Q: What surface does this nanobody cover on its target, a type II toxin-antitoxin system RelE/ParE family toxin from an Elusimicrobiota bacterium?

The target, possibly one domain of the protein: MFKVIYYVSPRGENFVRDFILSLPEKVGSKVAEHIKYLSLTGPLAKPRYACYLGDKIFELRVSFAHYEPRVLYFFHARGIVLTHGFLKKTRAVPPEEIERAKRIKDGFQ

The starting binder: QVQLVESGGGLVQPGRSLRLSCAASGYTGIILSMAWYRQAPGKQRELVASIDYFGIAKYADSVKGRFTISRDNGKNTVYLQMNSLKPEDTAVYYCNVPNRDYWGQGTQVTVSS

Predicted starting complex, target first:
Amino acid sequence: MFKVIYYVSPRGENFVRDFILSLPEKVGSKVAEHIKYLSLTGPLAKPRYACYLGDKIFELRVSFAHYEPRVLYFFHARGIVLTHGFLKKTRAVPPEEIERAKRIKDGFQ
Amino acid sequence: QVQLVESGGGLVQPGRSLRLSCAASGYTGIILSMAWYRQAPGKQRELVASIDYFGIAKYADSVKGRFTISRDNGKNTVYLQMNSLKPEDTAVYYCNVPNRDYWGQGTQVTVSS
């Protein structure tokens, strides 16, 4: 079981929590369930649920009720750091989302 | 179907404590928000406390500092620790899942000399 860390910005913002709570309740619940799955599997998460995006950034994949939530994350020590979430509107993860996750990772202790 | 089962109510003297529990059964997913409401005779049902999946709690002004809401996400169970109880806390306490409009049957709390 891997420790899951929700990134909190220097201003106290918890982007993943806020993202989950911004979704319709059942959609947000599905995201939370997939985060739990990720905590149990870590790097062994199946490709259906997790995808490597380069620069040590990974994508947690959720599809439910016509929503495609995504949560980006990276491994740190023996833990998983969730950077932020967004609704995917295109086939590929937008480069700006990957860059945001990379900036968080590069500044993370 | 979600079933909410409250427990822990009773008759206590002022200044004493009670701990309410509410277990959600029949649901295999994650419940993002759980709450306690109360209704005294002749009054409208009022929010006492709520807690989200991440542990962030909100309280009615009348109970701040005396009541603590908590949850066990592994058991889909919410708790209400009620300290320094007053007669005005006398009510039926209801467990609620706000976003799904699920309610328990209620548990009576009576604070009396």

A: A mostly helical patch, bordered by strand and loop residues. On the target, hydrophobic Ile20, Leu21 and Ala32 lie among charged Arg17, Glu25 and Glu33, with Tyr6, Gly28 and Ser29 completing the surface. Numbering is sequential along each chain, with no antibody scheme. Every structure and binding change here comes from computation, not measurement.

Q: The first candidate is p.Ile30Leu. In the binder's CDR1, Ile30 rests against target Ala32 and Glu33, and its backbone hydrogen-bonds to target Ser29. Is binding impaired?

A: Yes, severely, in the prediction. No reliable bound arrangement emerges. Leucine is just as hydrophobic but branches farther from the backbone, so shape probably matters here. The starting design remains the current lead.

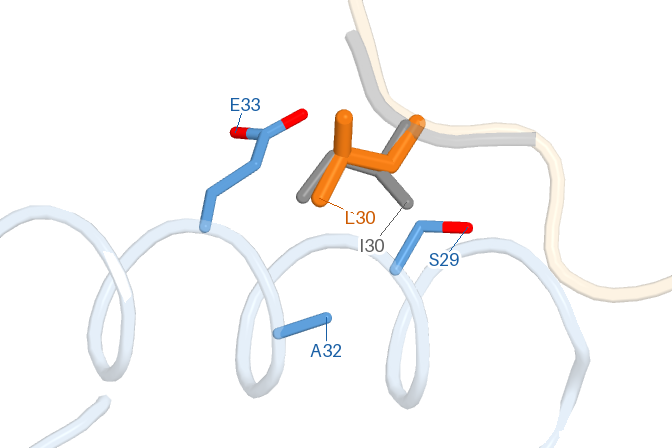
The p.Ile30Leu site with target Ser29, Ala32 and Glu33, showing the old side chain in gray, the new in orange and target residues in blue. These views use one predicted model apiece and draw its polar contacts as dashes; the discussion ignores those that don't recur across predictions.

Q: What's the binding outcome of p.Leu32Ile, p.Asp52Glu and p.Phe54Gly together? Binder Leu32, in CDR1, contacts target Ile20, Glu25, Gly28 and Ser29, with a backbone hydrogen bond to Glu25. In CDR2, Asp52 grazes target Leu21, while Phe54 lies against target Tyr6, Arg17, Ile20 and Leu21.

A: A large predicted reduction, with no convincing placement on the target. Removing the phenyl ring could leave a hydrophobic gap, but the other replacements may share the blame.

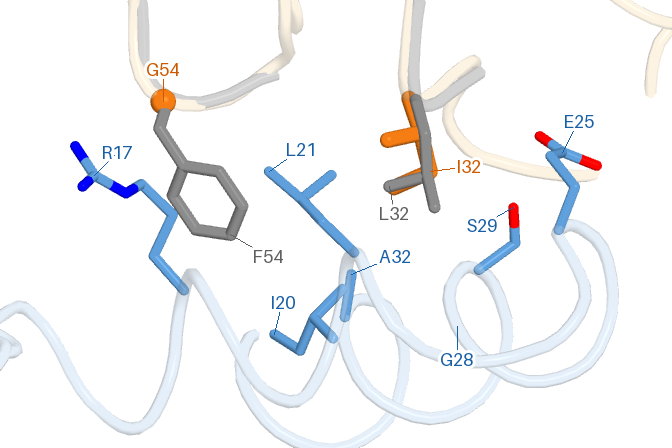
The p.Leu32Ile and p.Phe54Gly sites, overlaid on the earlier design's pose, with target Arg17, Ile20, Leu21, Glu25, Gly28, Ser29 and Ala32.

Q: Binder Ile56, in CDR2, leans on target Arg17. How would you describe the impact of p.Ile56Tyr?

A: Positive, most likely. Tyr56 still lies against Arg17, although binder Leu32 loses its backbone hydrogen bond to target Glu25. An aromatic ring offers arginine a broad face and a possible cation-pi attraction, which may explain the gain. This candidate becomes the current lead, and in it binder Asp52 forms a salt bridge with Arg17.

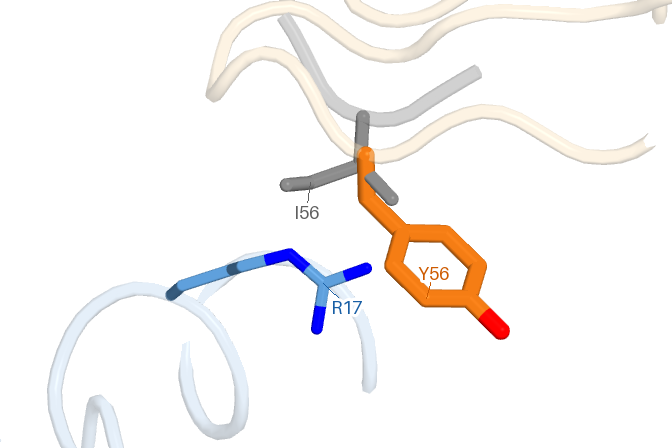
The p.Ile56Tyr site with target Arg17.

Q: Take p.Tyr27Thr, p.Asp52Trp and p.Tyr56Gln. Binder Tyr27, in CDR1, only brushes target Ser29, while Asp52 and Tyr56 both engage target Arg17. How does this candidate fare against the current lead?

A: It is predicted to fare much worse, and its position on the target is uncertain. Losing both the charge and the ring beside Arg17 is a plausible cause, though the individual effects can't be separated here.

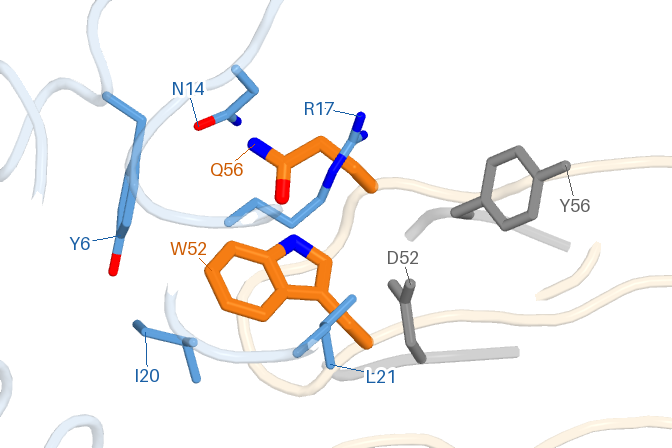
The p.Asp52Trp and p.Tyr56Gln sites with target Tyr6, Asn14, Arg17, Ile20 and Leu21.

Q: I'm deciding whether to order p.Phe54Leu, which replaces the binder ring touching target Tyr6, Arg17, Ile20 and Leu21. Does it bind better or worse?

A: Worse; predicted binding drops. Leu54 keeps Tyr6 and Arg17 but no longer reaches Ile20 or Leu21. Binder Tyr53 picks up a hydrogen bond to target Tyr6 and contact with Ile20, evidently without making up the difference. The larger, flatter phenylalanine seems to cover this hydrophobic patch better, and it stays.

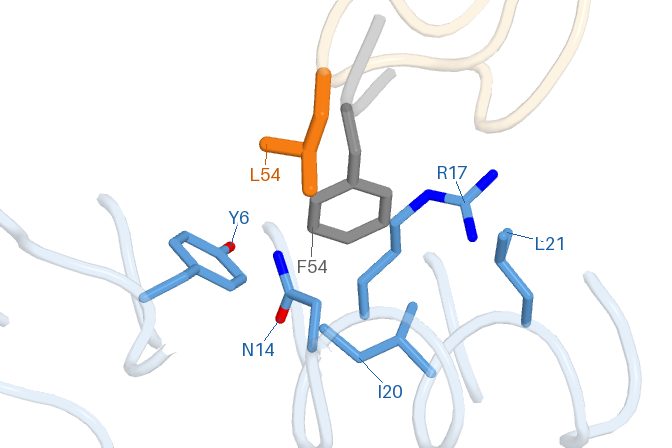
The p.Phe54Leu site with target Tyr6, Asn14, Arg17, Ile20 and Leu21.

Q: Binder Gly29, in CDR1, skims target Ser29 and Glu33. Tyr56 rests on target Arg17, and Asn99, in CDR3, touches target Glu25. If we make p.Gly29Ser, p.Tyr56Glu and p.Asn99Arg, do we lose affinity?

A: No, predicted affinity is about the same. The binder's new serine remains peripheral, while Glu56 lies against Arg17 and forms a salt bridge with it. Arg99 keeps the Glu25 contact and hydrogen-bonds to the backbone of target Leu21 and Leu23. Binder Leu32 also recovers its bond to Glu25. These gains may offset the loss of the tyrosine ring. The current lead is unchanged.

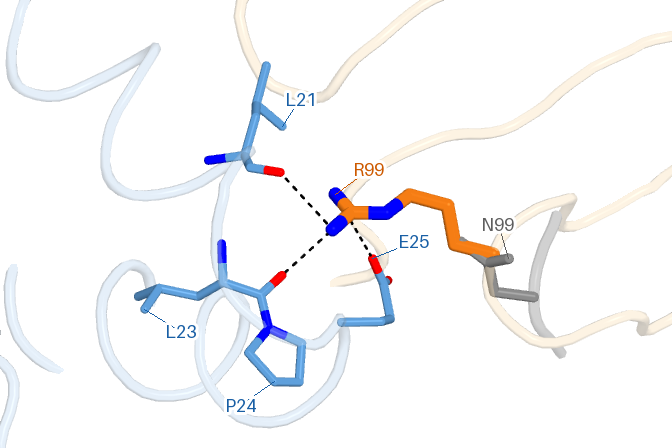
The p.Asn99Arg site with target Leu21, Leu23, Pro24 and Glu25.

Q: Is binding impaired by p.Ile30Met, where the binder's isoleucine meets target Ala32 and Glu33 and bonds through its backbone to target Ser29?

A: Yes, it's predicted to be badly impaired. Met30 keeps those contacts, and the visible loss is elsewhere, between binder Phe54 and target Leu21. The contacts hardly explain so large a drop. Taken with the leucine result, it suggests that isoleucine's compact, beta-branched shape matters.

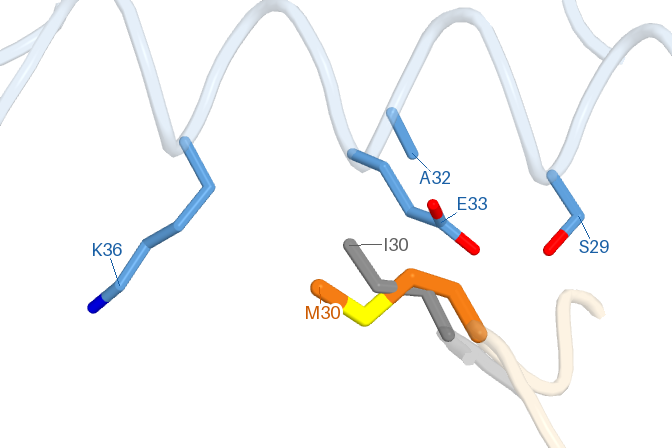
The p.Ile30Met site with target Ser29, Ala32, Glu33 and Lys36.

Q: What's the binding outcome of p.Asp52Trp alone, replacing the binder's salt-bridge partner for target Arg17?

A: A steep reduction in predicted binding, with no dependable model of the complex. Tryptophan removes the negative charge and adds considerable bulk, and either could hurt. This replacement could by itself account for the drop in the earlier candidate containing it.

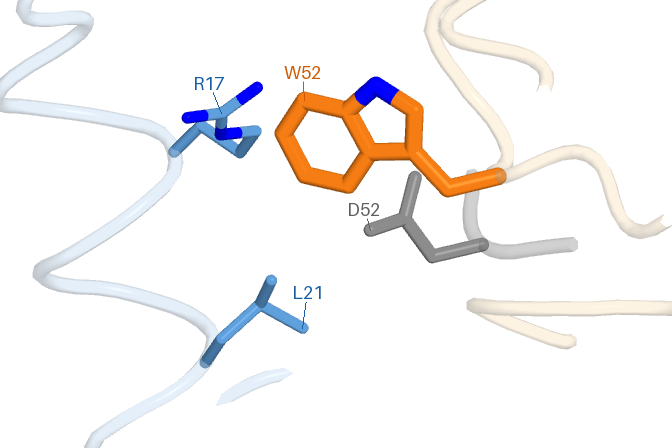
The p.Asp52Trp site with target Arg17 and Leu21.

Q: Binder Leu32 nestles among target Ile20, Glu25, Gly28 and Ser29. How would you describe the impact of p.Leu32Arg?

A: Strongly negative, most likely. The binder finds no clear seat on the target. Although Glu25 is nearby, a long, charged side chain probably fits poorly where leucine tucks against Ile20 and the helix surface at Gly28.

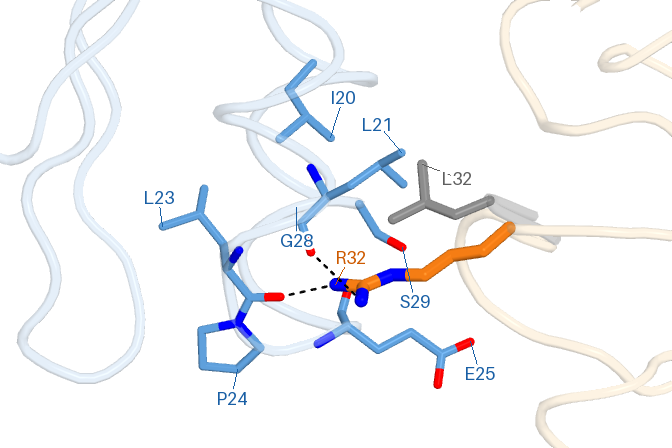
The p.Leu32Arg site with target Ile20, Leu21, Leu23, Pro24, Glu25, Gly28 and Ser29.

Q: Consider p.Ile30Leu, p.Leu32Met and p.Phe54Leu. The existing binder residues cover the target around Ala32, Gly28 and Ile20, respectively. How does this candidate compare with the current lead?

A: It fares far worse in the modelling, with no trustworthy docking position. All the replacements stay hydrophobic, so that property alone seems insufficient. Both leucine replacements were already unfavorable singly, which leaves the effect of Met32 unknown.

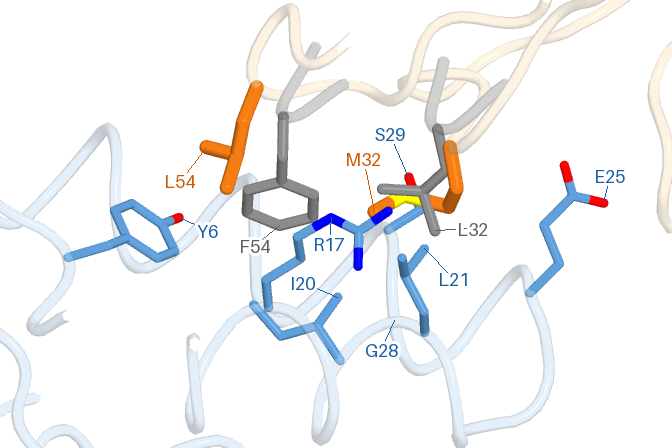
The p.Leu32Met and p.Phe54Leu sites with target Tyr6, Arg17, Ile20, Leu21, Glu25, Gly28 and Ser29.

Q: Suppose I order p.Gly29Arg, p.Tyr53Leu and p.Tyr56Asn together. Binder Gly29 lightly touches target Ser29 and Glu33, Tyr53 in CDR2 grazes target Tyr6 and Ala32, and Tyr56 lies on target Arg17. Better or worse?

A: Much worse; predicted binding falls, and the bound geometry is unresolved. Losing the ring at Arg17 may contribute. Residues with little contact can also support a loop's shape, so none of these replacements can be singled out or cleared.

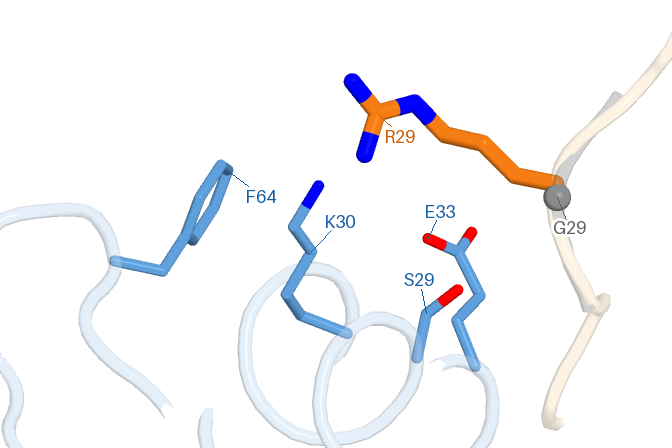
The p.Gly29Arg site with target Ser29, Lys30, Glu33 and Phe64.

Q: Binder Ile30 meets target Ser29, Ala32 and Glu33, Asp52 pairs with target Arg17, and Tyr53 brushes target Tyr6 and Ala32. If we make p.Ile30Leu, p.Asp52Asn and p.Tyr53Ile, do we lose affinity?

A: Yes, predicted affinity falls sharply, and no credible complex forms in the model. Neutral asparagine cannot make a salt bridge, but Leu30 alone gave a similar result, so this says little about the other positions.

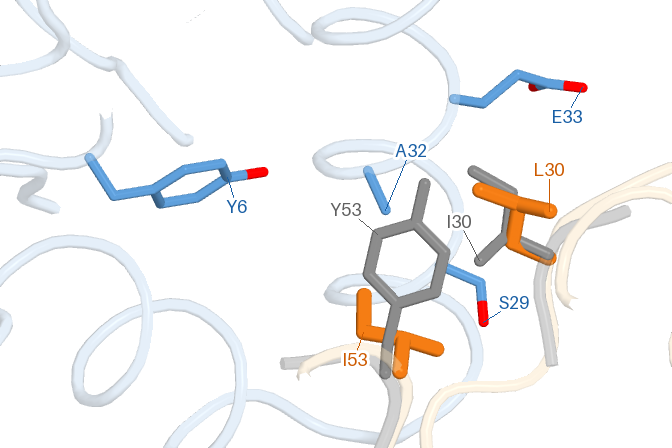
The p.Ile30Leu and p.Tyr53Ile sites with target Tyr6, Ser29, Ala32 and Glu33.

Q: Is binding impaired by p.Tyr56Arg, p.Asn99Leu and p.Arg100Ile? Binder Tyr56 contacts target Arg17. In CDR3, Asn99 and Arg100 both touch target Glu25, the arginine through a salt bridge.

A: Yes, heavily, according to the prediction. Arg56 forms a salt bridge with target Asp18 but brings positive charge close to Arg17, and binder Asp52 loses its bridge there. Leu99 touches target Glu25 and Lys26, while Ile100 makes no lasting contact. Binder Leu32 and Ser33 gain backbone hydrogen bonds to Glu25. Those probably cannot compensate for repulsion at Arg17 and the lost charge pairs, though the causes are entangled.

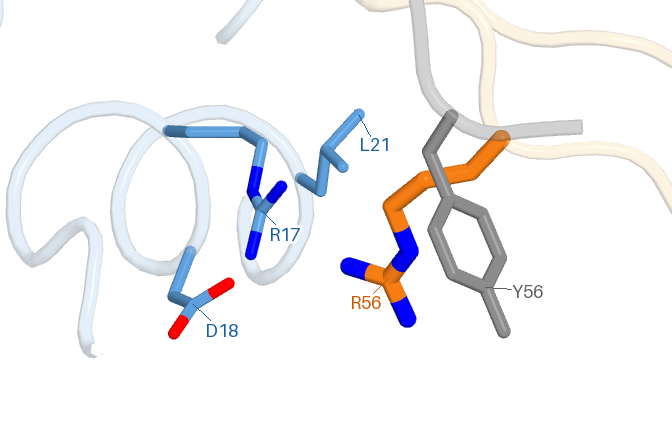
The p.Tyr56Arg site with target Arg17, Asp18 and Leu21.

Q: What's the binding outcome of p.Asp52Glu by itself, given the binder aspartate's salt bridge to target Arg17?

A: A predicted reduction. Glu52 rests against target Leu21 instead of pairing with Arg17, and binder Tyr56 loses its Arg17 contact too. Binder Leu32 regains its backbone bond to target Glu25. Since the charge is unchanged, the extra methylene probably puts the carboxylate in a less useful place.

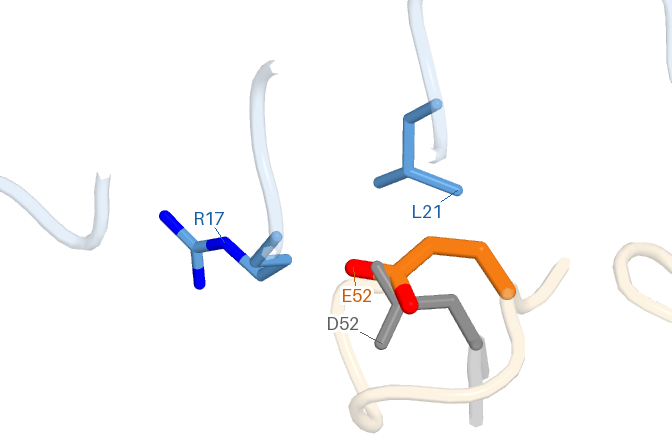
The p.Asp52Glu site with target Arg17 and Leu21.

Q: How would you describe the impact of p.Tyr56Asp, where the binder's ring lies against target Arg17?

A: Negative, most likely. Asp56 makes a salt bridge with Arg17, and binder Ile30 and Leu32 gain backbone hydrogen bonds to target Glu33 and Glu25, respectively. Even so, the broad contact of tyrosine appears more valuable. An exposed salt bridge may add little, because both partners give up favorable interactions with water.

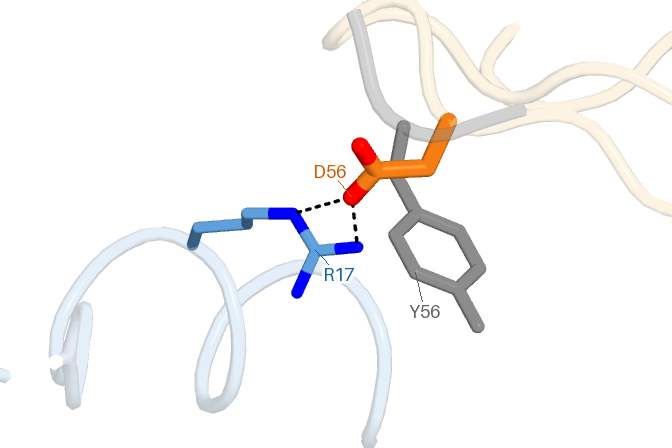
The p.Tyr56Asp site with target Arg17.

Q: How does a candidate with p.Gly29Ser, p.Tyr56Val and p.Asn99Arg fare against the current lead? Binder Gly29 skims target Ser29 and Glu33, Tyr56 contacts target Arg17, and Asn99 contacts target Glu25.

A: It is expected to fare about equally. The serine again makes little contact, and Val56 rests on Arg17. Arg99 touches Glu25 and bonds to the backbone of target Leu21 and Leu23, while binder Leu32 regains its Glu25 bond. Valine and glutamate give similar outcomes in this setting, so a charge at binder position 56 seems unnecessary. Arg99 may be compensating for the missing ring, but it isn't isolated. The current lead stands.

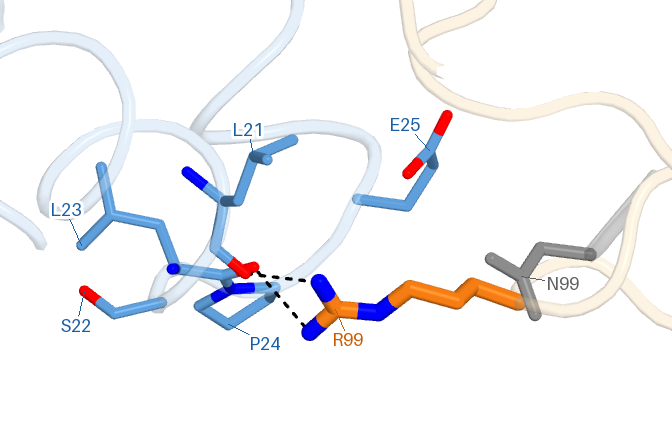
The p.Asn99Arg site with target Leu21, Ser22, Leu23, Pro24 and Glu25.

Q: I'm weighing an order for p.Ser33Ile, p.Asn99Arg and p.Arg100Glu. Binder Ser33, in CDR1, has no persistent target contact. Asn99 touches target Glu25, and Arg100 lies against it in a salt bridge. Does this bind better or worse?

A: Better; predicted binding improves, and this becomes the current lead. Arg99 takes over the salt bridge to Glu25, rests against it and hydrogen-bonds to the backbone of target Leu21. Glu100 also touches Glu25, despite their like charges, while Ile33 has no steady contact. The arginine may be better placed at position 99, now with Tyr56 retained, but the gain belongs to the combination.

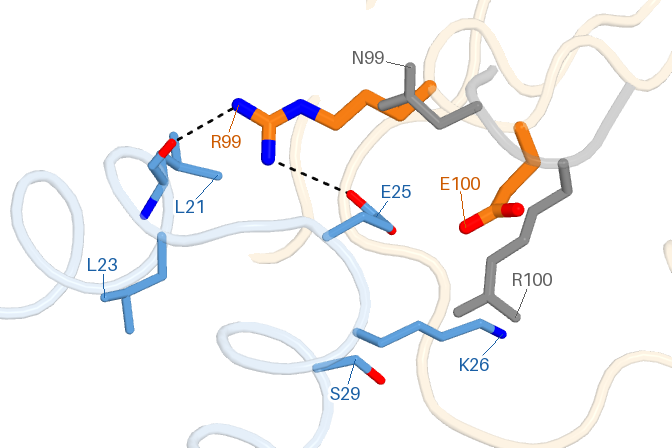
The p.Arg100Glu and p.Asn99Arg sites with target Leu21, Leu23, Glu25, Lys26 and Ser29.

Q: Which design is best overall?

A: That last candidate, which carries p.Ser33Ile, p.Ile56Tyr, p.Asn99Arg and p.Arg100Glu. It is predicted to bind far better than the starting design, with moderate confidence in the modelled interface.

Its sequence: QVQLVESGGGLVQPGRSLRLSCAASGYTGIILIMAWYRQAPGKQRELVASIDYFGYAKYADSVKGRFTISRDNGKNTVYLQMNSLKPEDTAVYYCNVPREDYWGQGTQVTVSS

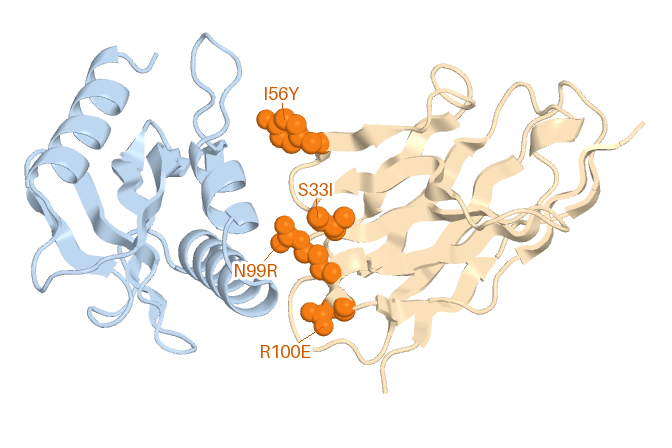
The whole final complex, with the target in pale blue, the binder in pale orange and side chains that differ from the start as orange spheres.

Q: What does this target want from a binder?

A: The predictions favor closely fitted hydrophobic side chains flanked by well-placed charges. On the binder, that means beta-branched Ile30 against target Ala32 and Glu33, Leu32 beside target Ile20 and Gly28, and aromatic Phe54 across target Tyr6, Arg17, Ile20 and Leu21. Target Arg17 is best served by the short acid Asp52 and the ring of Tyr56. Target Glu25 pairs with a CDR3 arginine, at position 99 in the best design, though the separate contributions of Arg99, Ile33 and Glu100 are unknown.

The predictions argue against leucine or methionine at binder position 30, arginine at 32, a longer or bulkier residue at 52, a smaller one at 54, and probably positive charge at 56. They also caution against trading a well-fitted side chain for extra hydrogen bonds or salt bridges alone.